# Designing a minibinder against a Neisseria DUF306 protein

The target was a DUF306 domain-containing protein from Neisseria.

Target sequence: MLAACTVTPQQSGSAAPPQSSTHVKRIWKLIEMEGFSRDQLINAKATMDWTKLPKIHAYMGCNQLIFSAEKMNAGQISFSNAAATRMYCAETMKLEQTFLSKLNSIHSYTVQGHELILNSPKGKSMRFIAEDWD

Starting binder sequence: MILDNKPVKIAEISLEEAKKLKEKFKKNVIPYYDKETNEEVAFLIKENDDYMLLAEYDKEKDKYIVYVQPLEQ

The predicted pose of the binder on its target:
Amino acid sequence: MLAACTVTPQQSGSAAPPQSSTHVKRIWKLIEMEGFSRDQLINAKATMDWTKLPKIHAYMGCNQLIFSAEKMNAGQISFSNAAATRMYCAETMKLEQTFLSKLNSIHSYTVQGHELILNSPKGKSMRFIAEDWD
Amino acid sequence: MILDNKPVKIAEISLEEAKKLKEKFKKNVIPYYDKETNEEVAFLIKENDDYMLLAEYDKEKDKYIVYVQPLEQ
């Protein structure tokens, strides 16, 4: 059958990437989000900590952001409203607010290897790399 | 980027005008504070996910400088 001709991909152990909860429980560094260069994201130390799911701590250059993963199942996810500190950092306010805004539209995720992609109805919204892979 | 994700200055307003603006948008106003002094140095008005109004206090002018800040392309 069709699958037969490519069965190697299915049984190869190249990765059974998606399903392990420990595979997703990492600290994720934001490396792609529309409107920001990779250097901006790196300099802001933009990160999201999934090691304590469903509770998530995130940092987008200024404030501590705290929220929860909800309905996390089979690559689906949504996020609660975030609590945040309220310190003003002129250089990163746009980044922090853009992240929070995009978070509202996320409904799924993909983890492959050491990358996490968060998706919105418009497609790939944000891409992260595991901090310990760096 | 092309859309120019940079803030666009739209006004300079007095402290009294800023107070009235905050009263108008009340629940949509989010204050931000200086880390060291804990005094308010900015506030944000967010009515949707596409852009926000950002008011930064300018100590030399004793006014808030108001910007429209795009959040998404």
């Amino acid at each position: 059958m069709l699958a037969a001709c490519t069965v190697t991909p299915q049984q190869s152990g190249s990765a059974a990437p998606p399903q392990s909860s420990t595979h997703v429980k990492r600290i994720w560094k934001l490396i792609e989000m529309e409107g920001f260069s990779r250097d901006q994201l790196i300099n802001a130390k933009a990160t999201m900590d999934w090691t304590k799911l469903p509770k998530i701590h995130a940092y987008m250059g200024c404030n501590q952001l705290i929220f929860s993963a909800e309905k996390m199942n089979a690559g689906q996810i949504s996020f609660s409203n975030a609590a945040a500190t309220r310190m003003y950092c002129a250089e990163t306010m746009k980044l922090e607010q853009t992240f929070l805004s995009k978070l509202n539209s996320i409904h799924s995720y993909t983890v492959q290897g050491h990358e996490l992609i968060l998706n919105s109805p418009k497609g790939k919204s944000m891409r992260f790399i595991a901090e310990d892979w760096d | 980027m092309i859309l120019d994700n940079k803030p666009v200055k739209i006004a300079e307003i007095s402290l009294e005008e800023a107070k009235k603006l905050k009263e108008k948008f009340k629940k949509n106003v989010i204050p931000y504070y200086d880390k060291e002094t804990n005094e308010e140095v900015a506030f944000l008005i967010k009515e949707n996910d596409d852009y926000m109004l950002l008011a930064e206090y300018d100590k030399e002018k004793d006014k808030y400088i108001v910007y429209v800040q795009p959040l998404e392309q």

All structures and outcomes described here are computed predictions, unverified by measurement.

## Trial 1: N5D/V41N/P70S

The predicted effect of N5D/V41N/P70S on binding, judged against the starting design, was neutral. Binder loop residue 5 lost its backbone hydrogen bond to target Lys94, which strand residue 70 still only grazed. Binder Asn41 rested against target Tyr88 as valine had. The starting design remained the incumbent, the best so far.

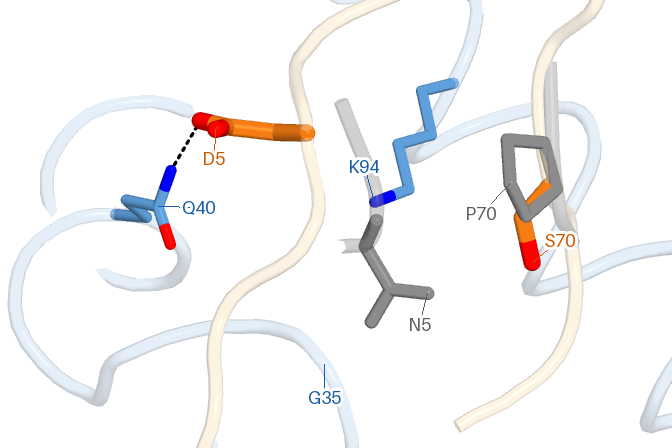
N5D and P70S near target Gly35, Gln40 and Lys94, with old side chains gray, new ones orange and target residues blue. Only one of the repeated predictions is pictured each time, with dashes for its possible hydrogen bonds; only those that persist from model to model count as bonds in the text.

## Trial 2: N5D/K46G/E72P

The N5D/K46G/E72P mutations greatly reduced predicted affinity and were dropped. All lay in binder loops, and no reliable bound structure emerged. Binder Lys46 had brushed target Gln97 and Ser101; glycine may have loosened that loop, though its effect was not isolated.

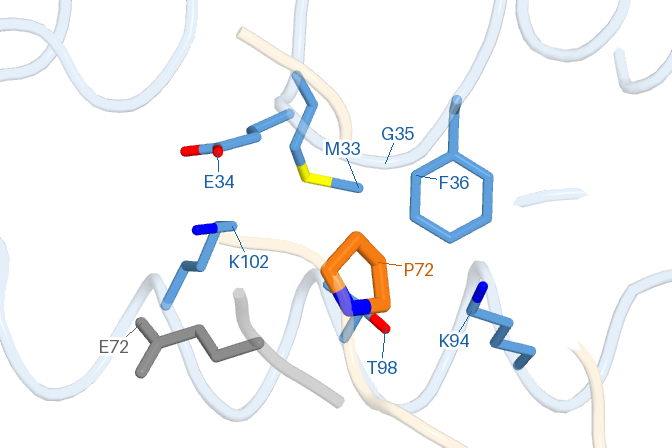
E72P, overlaid on the incumbent's pose, near target Glu34, Gly35, Phe36 and Thr98.

## Trial 3: Y33P/D50N/E72L

Y33P/D50N/E72L rendered the binder far less potent in the prediction, with no dependable placement, and was discarded. In the binder's second strand, Tyr33 had formed backbone-to-backbone hydrogen bonds with target Arg86 and Tyr88. Proline lacks the amide hydrogen such pairing needs, making it the likeliest cause among the three.

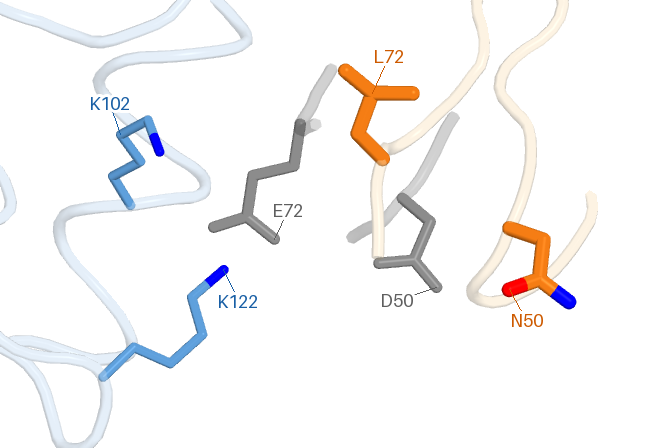
E72L and D50N, overlaid on the incumbent's pose, with target Lys102 and Lys122.

## Trial 4: Y32L

The effect of Y32L on modelled binding was a large reduction, so tyrosine stayed. Binder Tyr32 had nestled against target Arg86, Met87, Tyr88 and Met93 while hydrogen-bonding to Gln97. The variant could not be placed reliably, presumably because leucine offered neither the broad ring nor the hydroxyl.

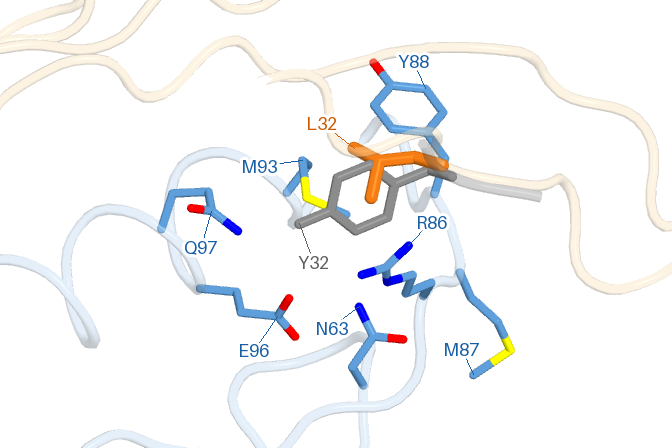
Y32L among target Arg86, Met87, Tyr88, Met93 and Gln97.

## Trial 5: Y33L

The Y33L mutation reduced predicted affinity and was not kept. Binder Leu33 preserved the backbone pairing but no longer lay against target Arg86, suggesting that an aromatic face suited the arginine better. Farther away, binder Leu71 lost its backbone hydrogen bond to target Thr98.

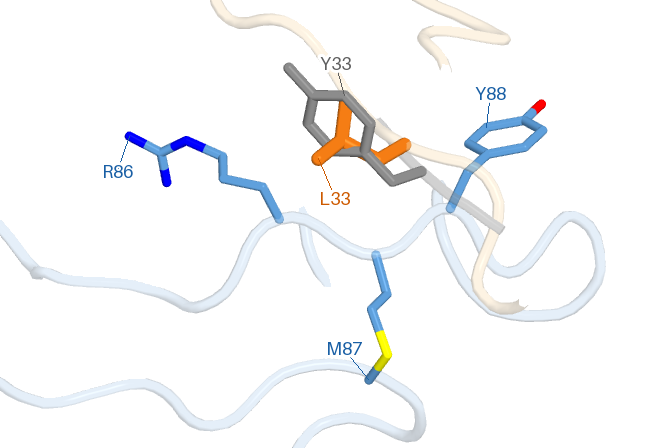
Y33L beside target Arg86, Met87 and Tyr88.

## Trial 6: L15P/Y33F/E72P

L15P/Y33F/E72P rendered the binder more potent in the model and became the incumbent. Binder Pro15, in the first helix, made no lasting target contact, and Phe33 kept tyrosine's interactions. In the binder's tail, Glu72 had only skimmed target Lys102 and Lys122, whereas Pro72 settled against target Glu34, Gly35, Phe36, Lys94 and Thr98.

Binder Gln73 gained a backbone hydrogen bond to target Lys102, while the one from binder Leu71 to target Thr98 disappeared. Proline plausibly stiffened the tail into a fitting shape, although the mutations were scored only together.

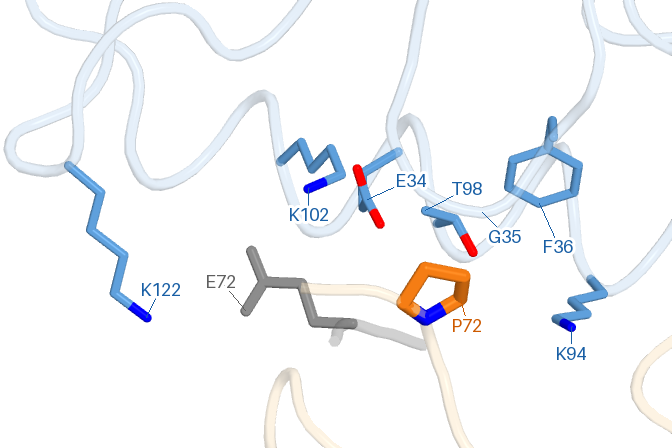
E72P with target Glu34, Gly35, Phe36, Lys94, Thr98 and Lys102.

## Trial 7: Y32F/P72S

Judged against the new incumbent, the predicted effect of Y32F/P72S was a large reduction in binding, and both were dropped. The binder adopted another pose, with its Phe32 on target Gln64, Ile66 and Ala83 through Thr85, and its Ser72 without a steady partner. Losing the hydroxyl that bonded to target Gln97, the proline's packing, or both may have unseated it.

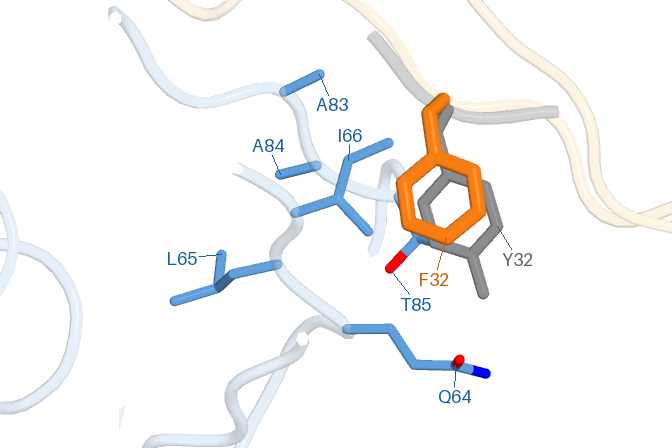
Y32F near target Gln64, Ile66 and Ala83 through Thr85, with the old binder overlaid on the variant's pose.

## Trial 8: L44I

The L44I mutation enhanced predicted affinity and was carried forward. In the binder's third strand, both side chains leaned on target Gln97, so the contacts did not explain the gain. Isoleucine's beta-branched shape generally favors strands and may have steadied this one.

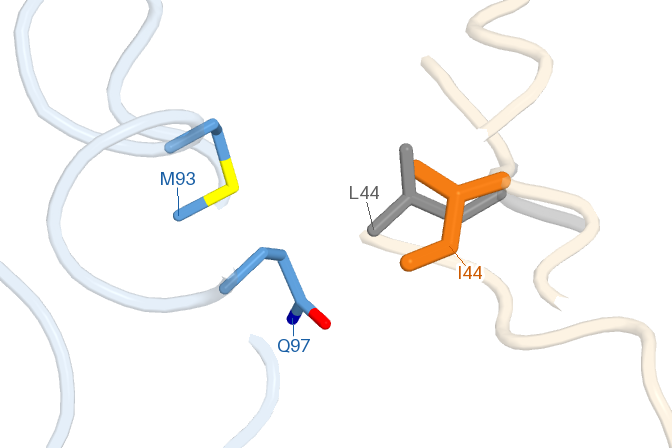
L44I beside target Met93 and Gln97.

## Trial 9: P72W

P72W rendered the binder less potent in the prediction, so proline stayed. Binder Trp72 traded proline's broad footing for contact with target Lys102. Binder Leu71 regained its backbone hydrogen bond to target Thr98, and binder Gln73 lost its own to target Lys102. The tail apparently benefited more from proline's compact shape than from bulk.

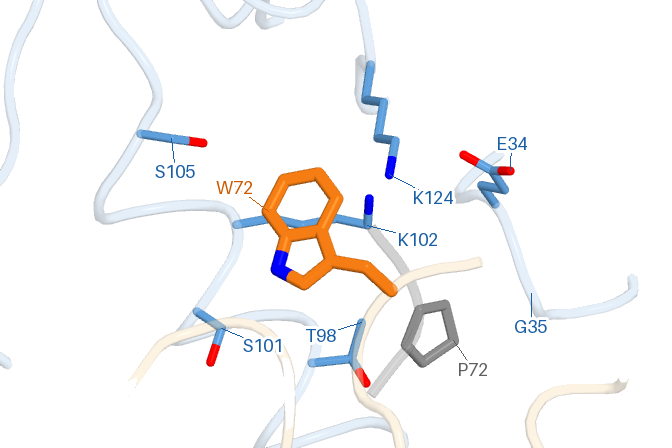
P72W near target Glu34, Gly35, Thr98 and Lys102.

## Trial 10: M52Y

The effect of M52Y on computed binding was an improvement, and it joined the incumbent. In the binder's fourth strand, Met52 had rested only on target Gln97. Tyrosine also reached target Met93 and Lys94 and hydrogen-bonded to the latter's backbone, while binder Leu71 gained contact with target Thr98. The larger ring probably covered this target helix more fully.

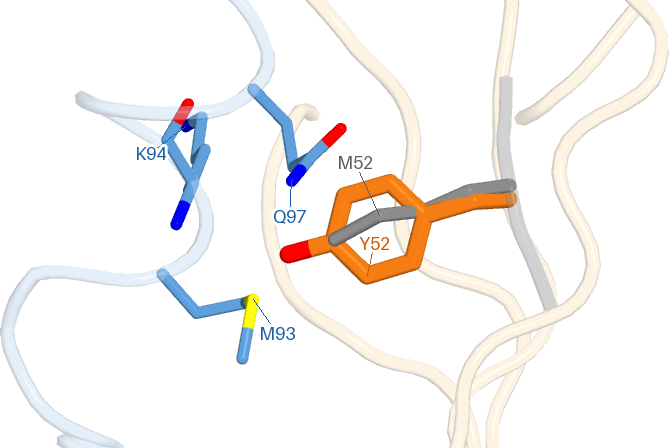
M52Y beside target Met93, Lys94 and Gln97.

## Trial 11: M1F/I2N/L3D

The M1F/I2N/L3D mutations sharply reduced predicted affinity and were rejected. These N-terminal binder residues had made no persistent target contact. Binder Asp3 now formed a salt bridge with target Lys25, and the pose shifted. The new charge pair may have drawn the binder from a better fit, but no single cause was established.

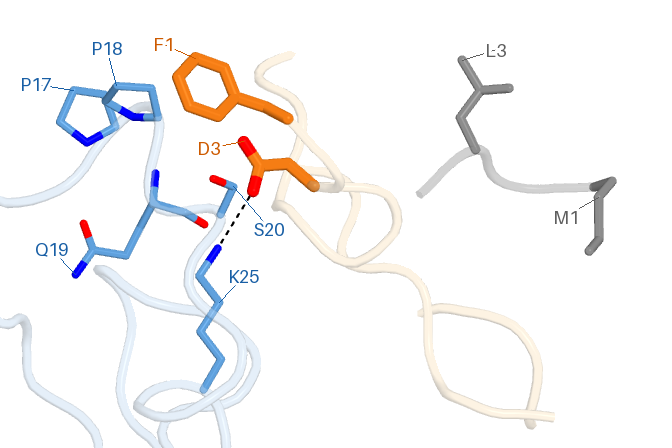
L3D and M1F near target Pro17 through Ser20 and Lys25, with the old binder overlaid on the variant's pose.

## Trial 12: N5T/Y52Q/E56F

N5T/Y52Q/E56F rendered the binder far less potent in the model, gave no trustworthy complex, and was set aside. Binder Asn5 had scarcely reached target Lys94. The other mutations looked costlier: Y52Q removed the ring lying on the target helix, and E56F removed the carboxylate hydrogen-bonded to target Tyr88.

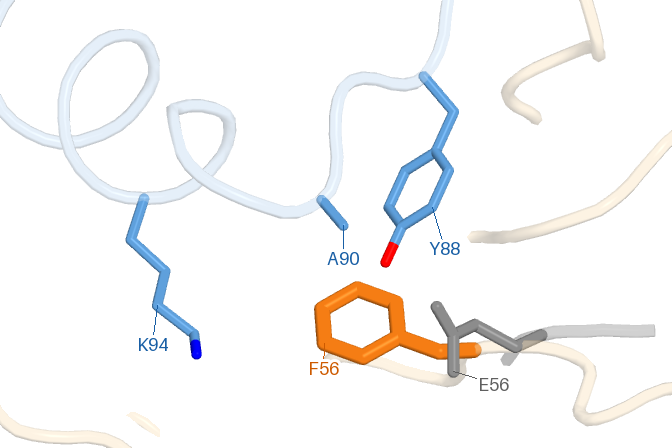
E56F near target Tyr88, Ala90 and Lys94.

## Trial 13: V29A/L71I

The predicted effect of V29A/L71I on binding was an improvement, and both were kept. Binder strand residue 29 had no stable target contact either way, while tail residue 71 moved from target Gln97 and Thr98 to Thr98 and Ser101. New hydrogen bonds joined binder Asp49 to target Asn104, and the backbone of binder Pro72 to target Lys102.

Binder Tyr52 lost its bond to target Lys94, and binder Pro72 left target Phe36. Better seating along the target helix may have outweighed these losses, though neither mutation could be credited alone.

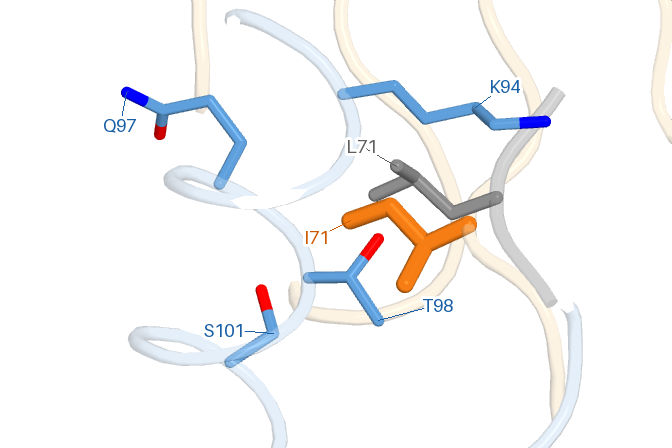
L71I beside target Lys94, Gln97, Thr98 and Ser101.

## Trial 14: I44S/E56I

The I44S/E56I mutations greatly reduced modelled affinity and were discarded. Binder Ser44 fell out of contact with target Gln97, and binder Ile56 touched target Tyr88 without hydrogen-bonding to it. Binder Lys46 also lost its bonds to target Gln97, and binder Asp49 its packing against target Ser101. The hold on both the target's loop and its helix seemed to suffer.

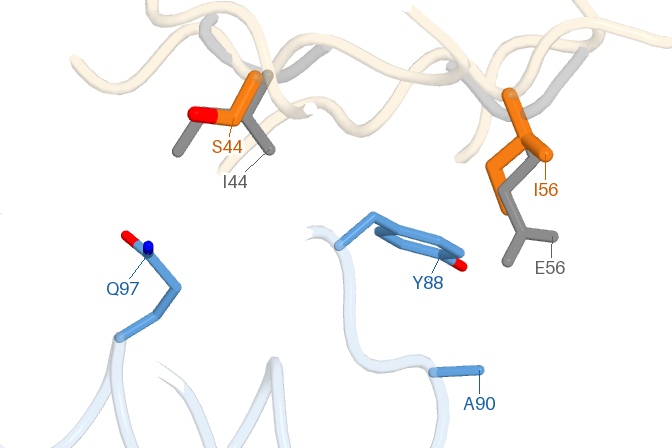
E56I and I44S with target Tyr88, Ala90 and Gln97.

## Trial 15: F33Y

F33Y rendered the binder neither more nor less potent in the prediction, so the incumbent kept Phe33. Either residue lay against target Arg86 and paired with the backbone of Arg86 and Tyr88. Taken with Y33L, this suggested that the ring mattered and its hydroxyl did not.

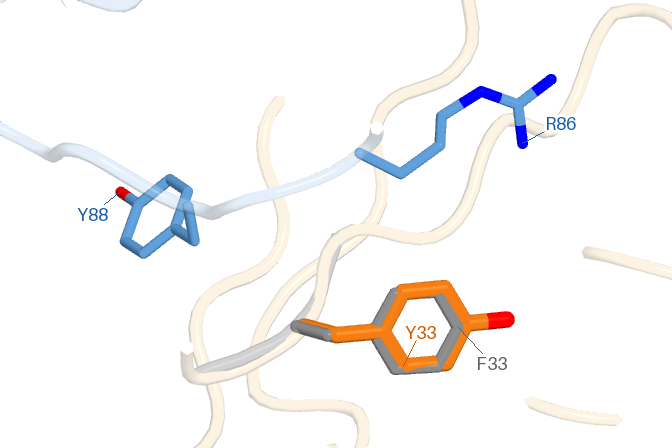
F33Y beside target Arg86 and Tyr88.

## Trial 16: F33W/K35V/V41F

The effect of F33W/K35V/V41F on predicted binding was a large reduction, and the incumbent stood. Binder Phe33, Lys35 and Val41 had contacted target Arg86, Met87 and Tyr88, respectively. Bulkier residues at 33 and 41 may have crowded this loop while valine at 35 fell short of it, but there was no reliable structure to check.

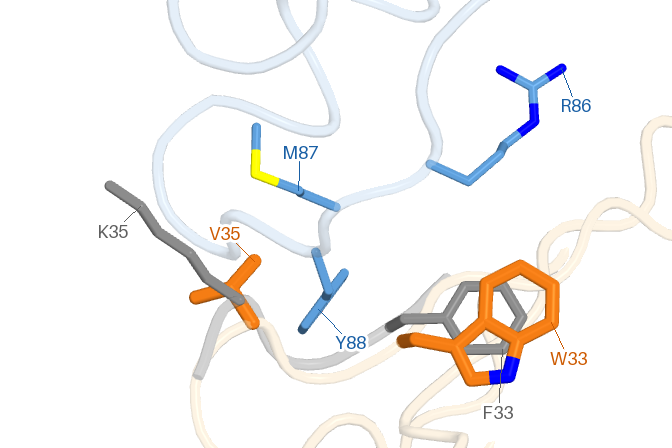
F33W and K35V, overlaid on the incumbent's pose, with target Arg86, Met87 and Tyr88.

## Trial 17: Y32T/E56D

The Y32T/E56D mutations severely reduced predicted affinity, left the binder's placement uncertain, and were dropped. Threonine removed the binder's central Tyr32 ring, echoing Y32L. Binder Asp56 kept the charge but may have been too short to hydrogen-bond to target Tyr88.

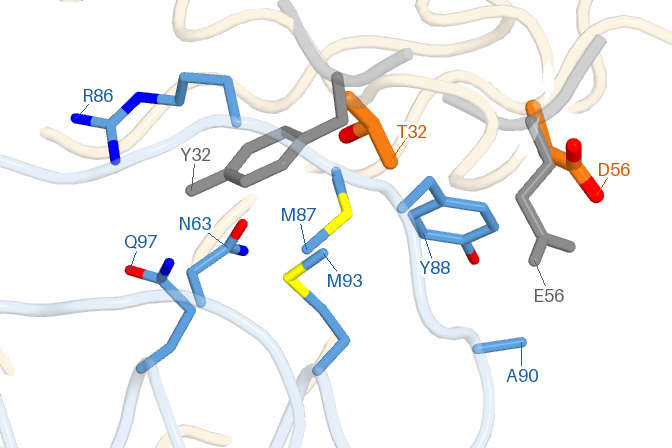
Y32T and E56D, overlaid on the incumbent's pose, near target Arg86, Tyr88, Met93 and Gln97.

## What this target wants from a binder

The best design came from trial 13 and carried L15P/V29A/Y33F/L44I/M52Y/L71I/E72P. Its predicted binding was far better than the starting design's, and its interface was modelled with confidence.

Final binder sequence: MILDNKPVKIAEISPEEAKKLKEKFKKNAIPYFDKETNEEVAFIIKENDDYYLLAEYDKEKDKYIVYVQPIPQ

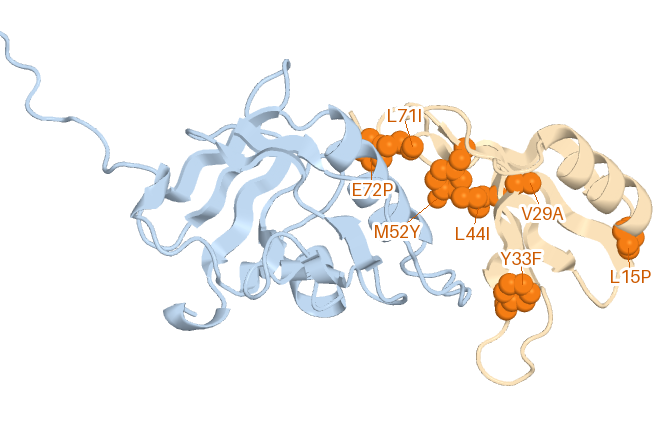
The final complex, with the target pale blue, the binder pale orange and side chains that differ from the start as orange spheres.

At the target's Arg86 to Tyr88 loop, the predictions favored a binder strand with tyrosine at 32, which also reached target Gln97, and phenylalanine or tyrosine at 33, with its backbone free to pair. Glutamate appeared to suit binder position 56, although it was never changed alone.

Along the target helix from Met93 to Asn104, they favored binder Ile44 and Tyr52, with hydrogen bonds from binder Lys46 and Asp49. The preferred tail held Ile71 and a compact Pro72, each introduced alongside other mutations.

The predictions disfavored leucine at binder position 32 or 33 and tryptophan at 72. Less certainly, because the mutations came in groups, they argued against proline at 33, glycine at 46, serine at 44, replacing Glu56, adding bulk against the target loop, and making the binder's N-terminus more polar and acidic.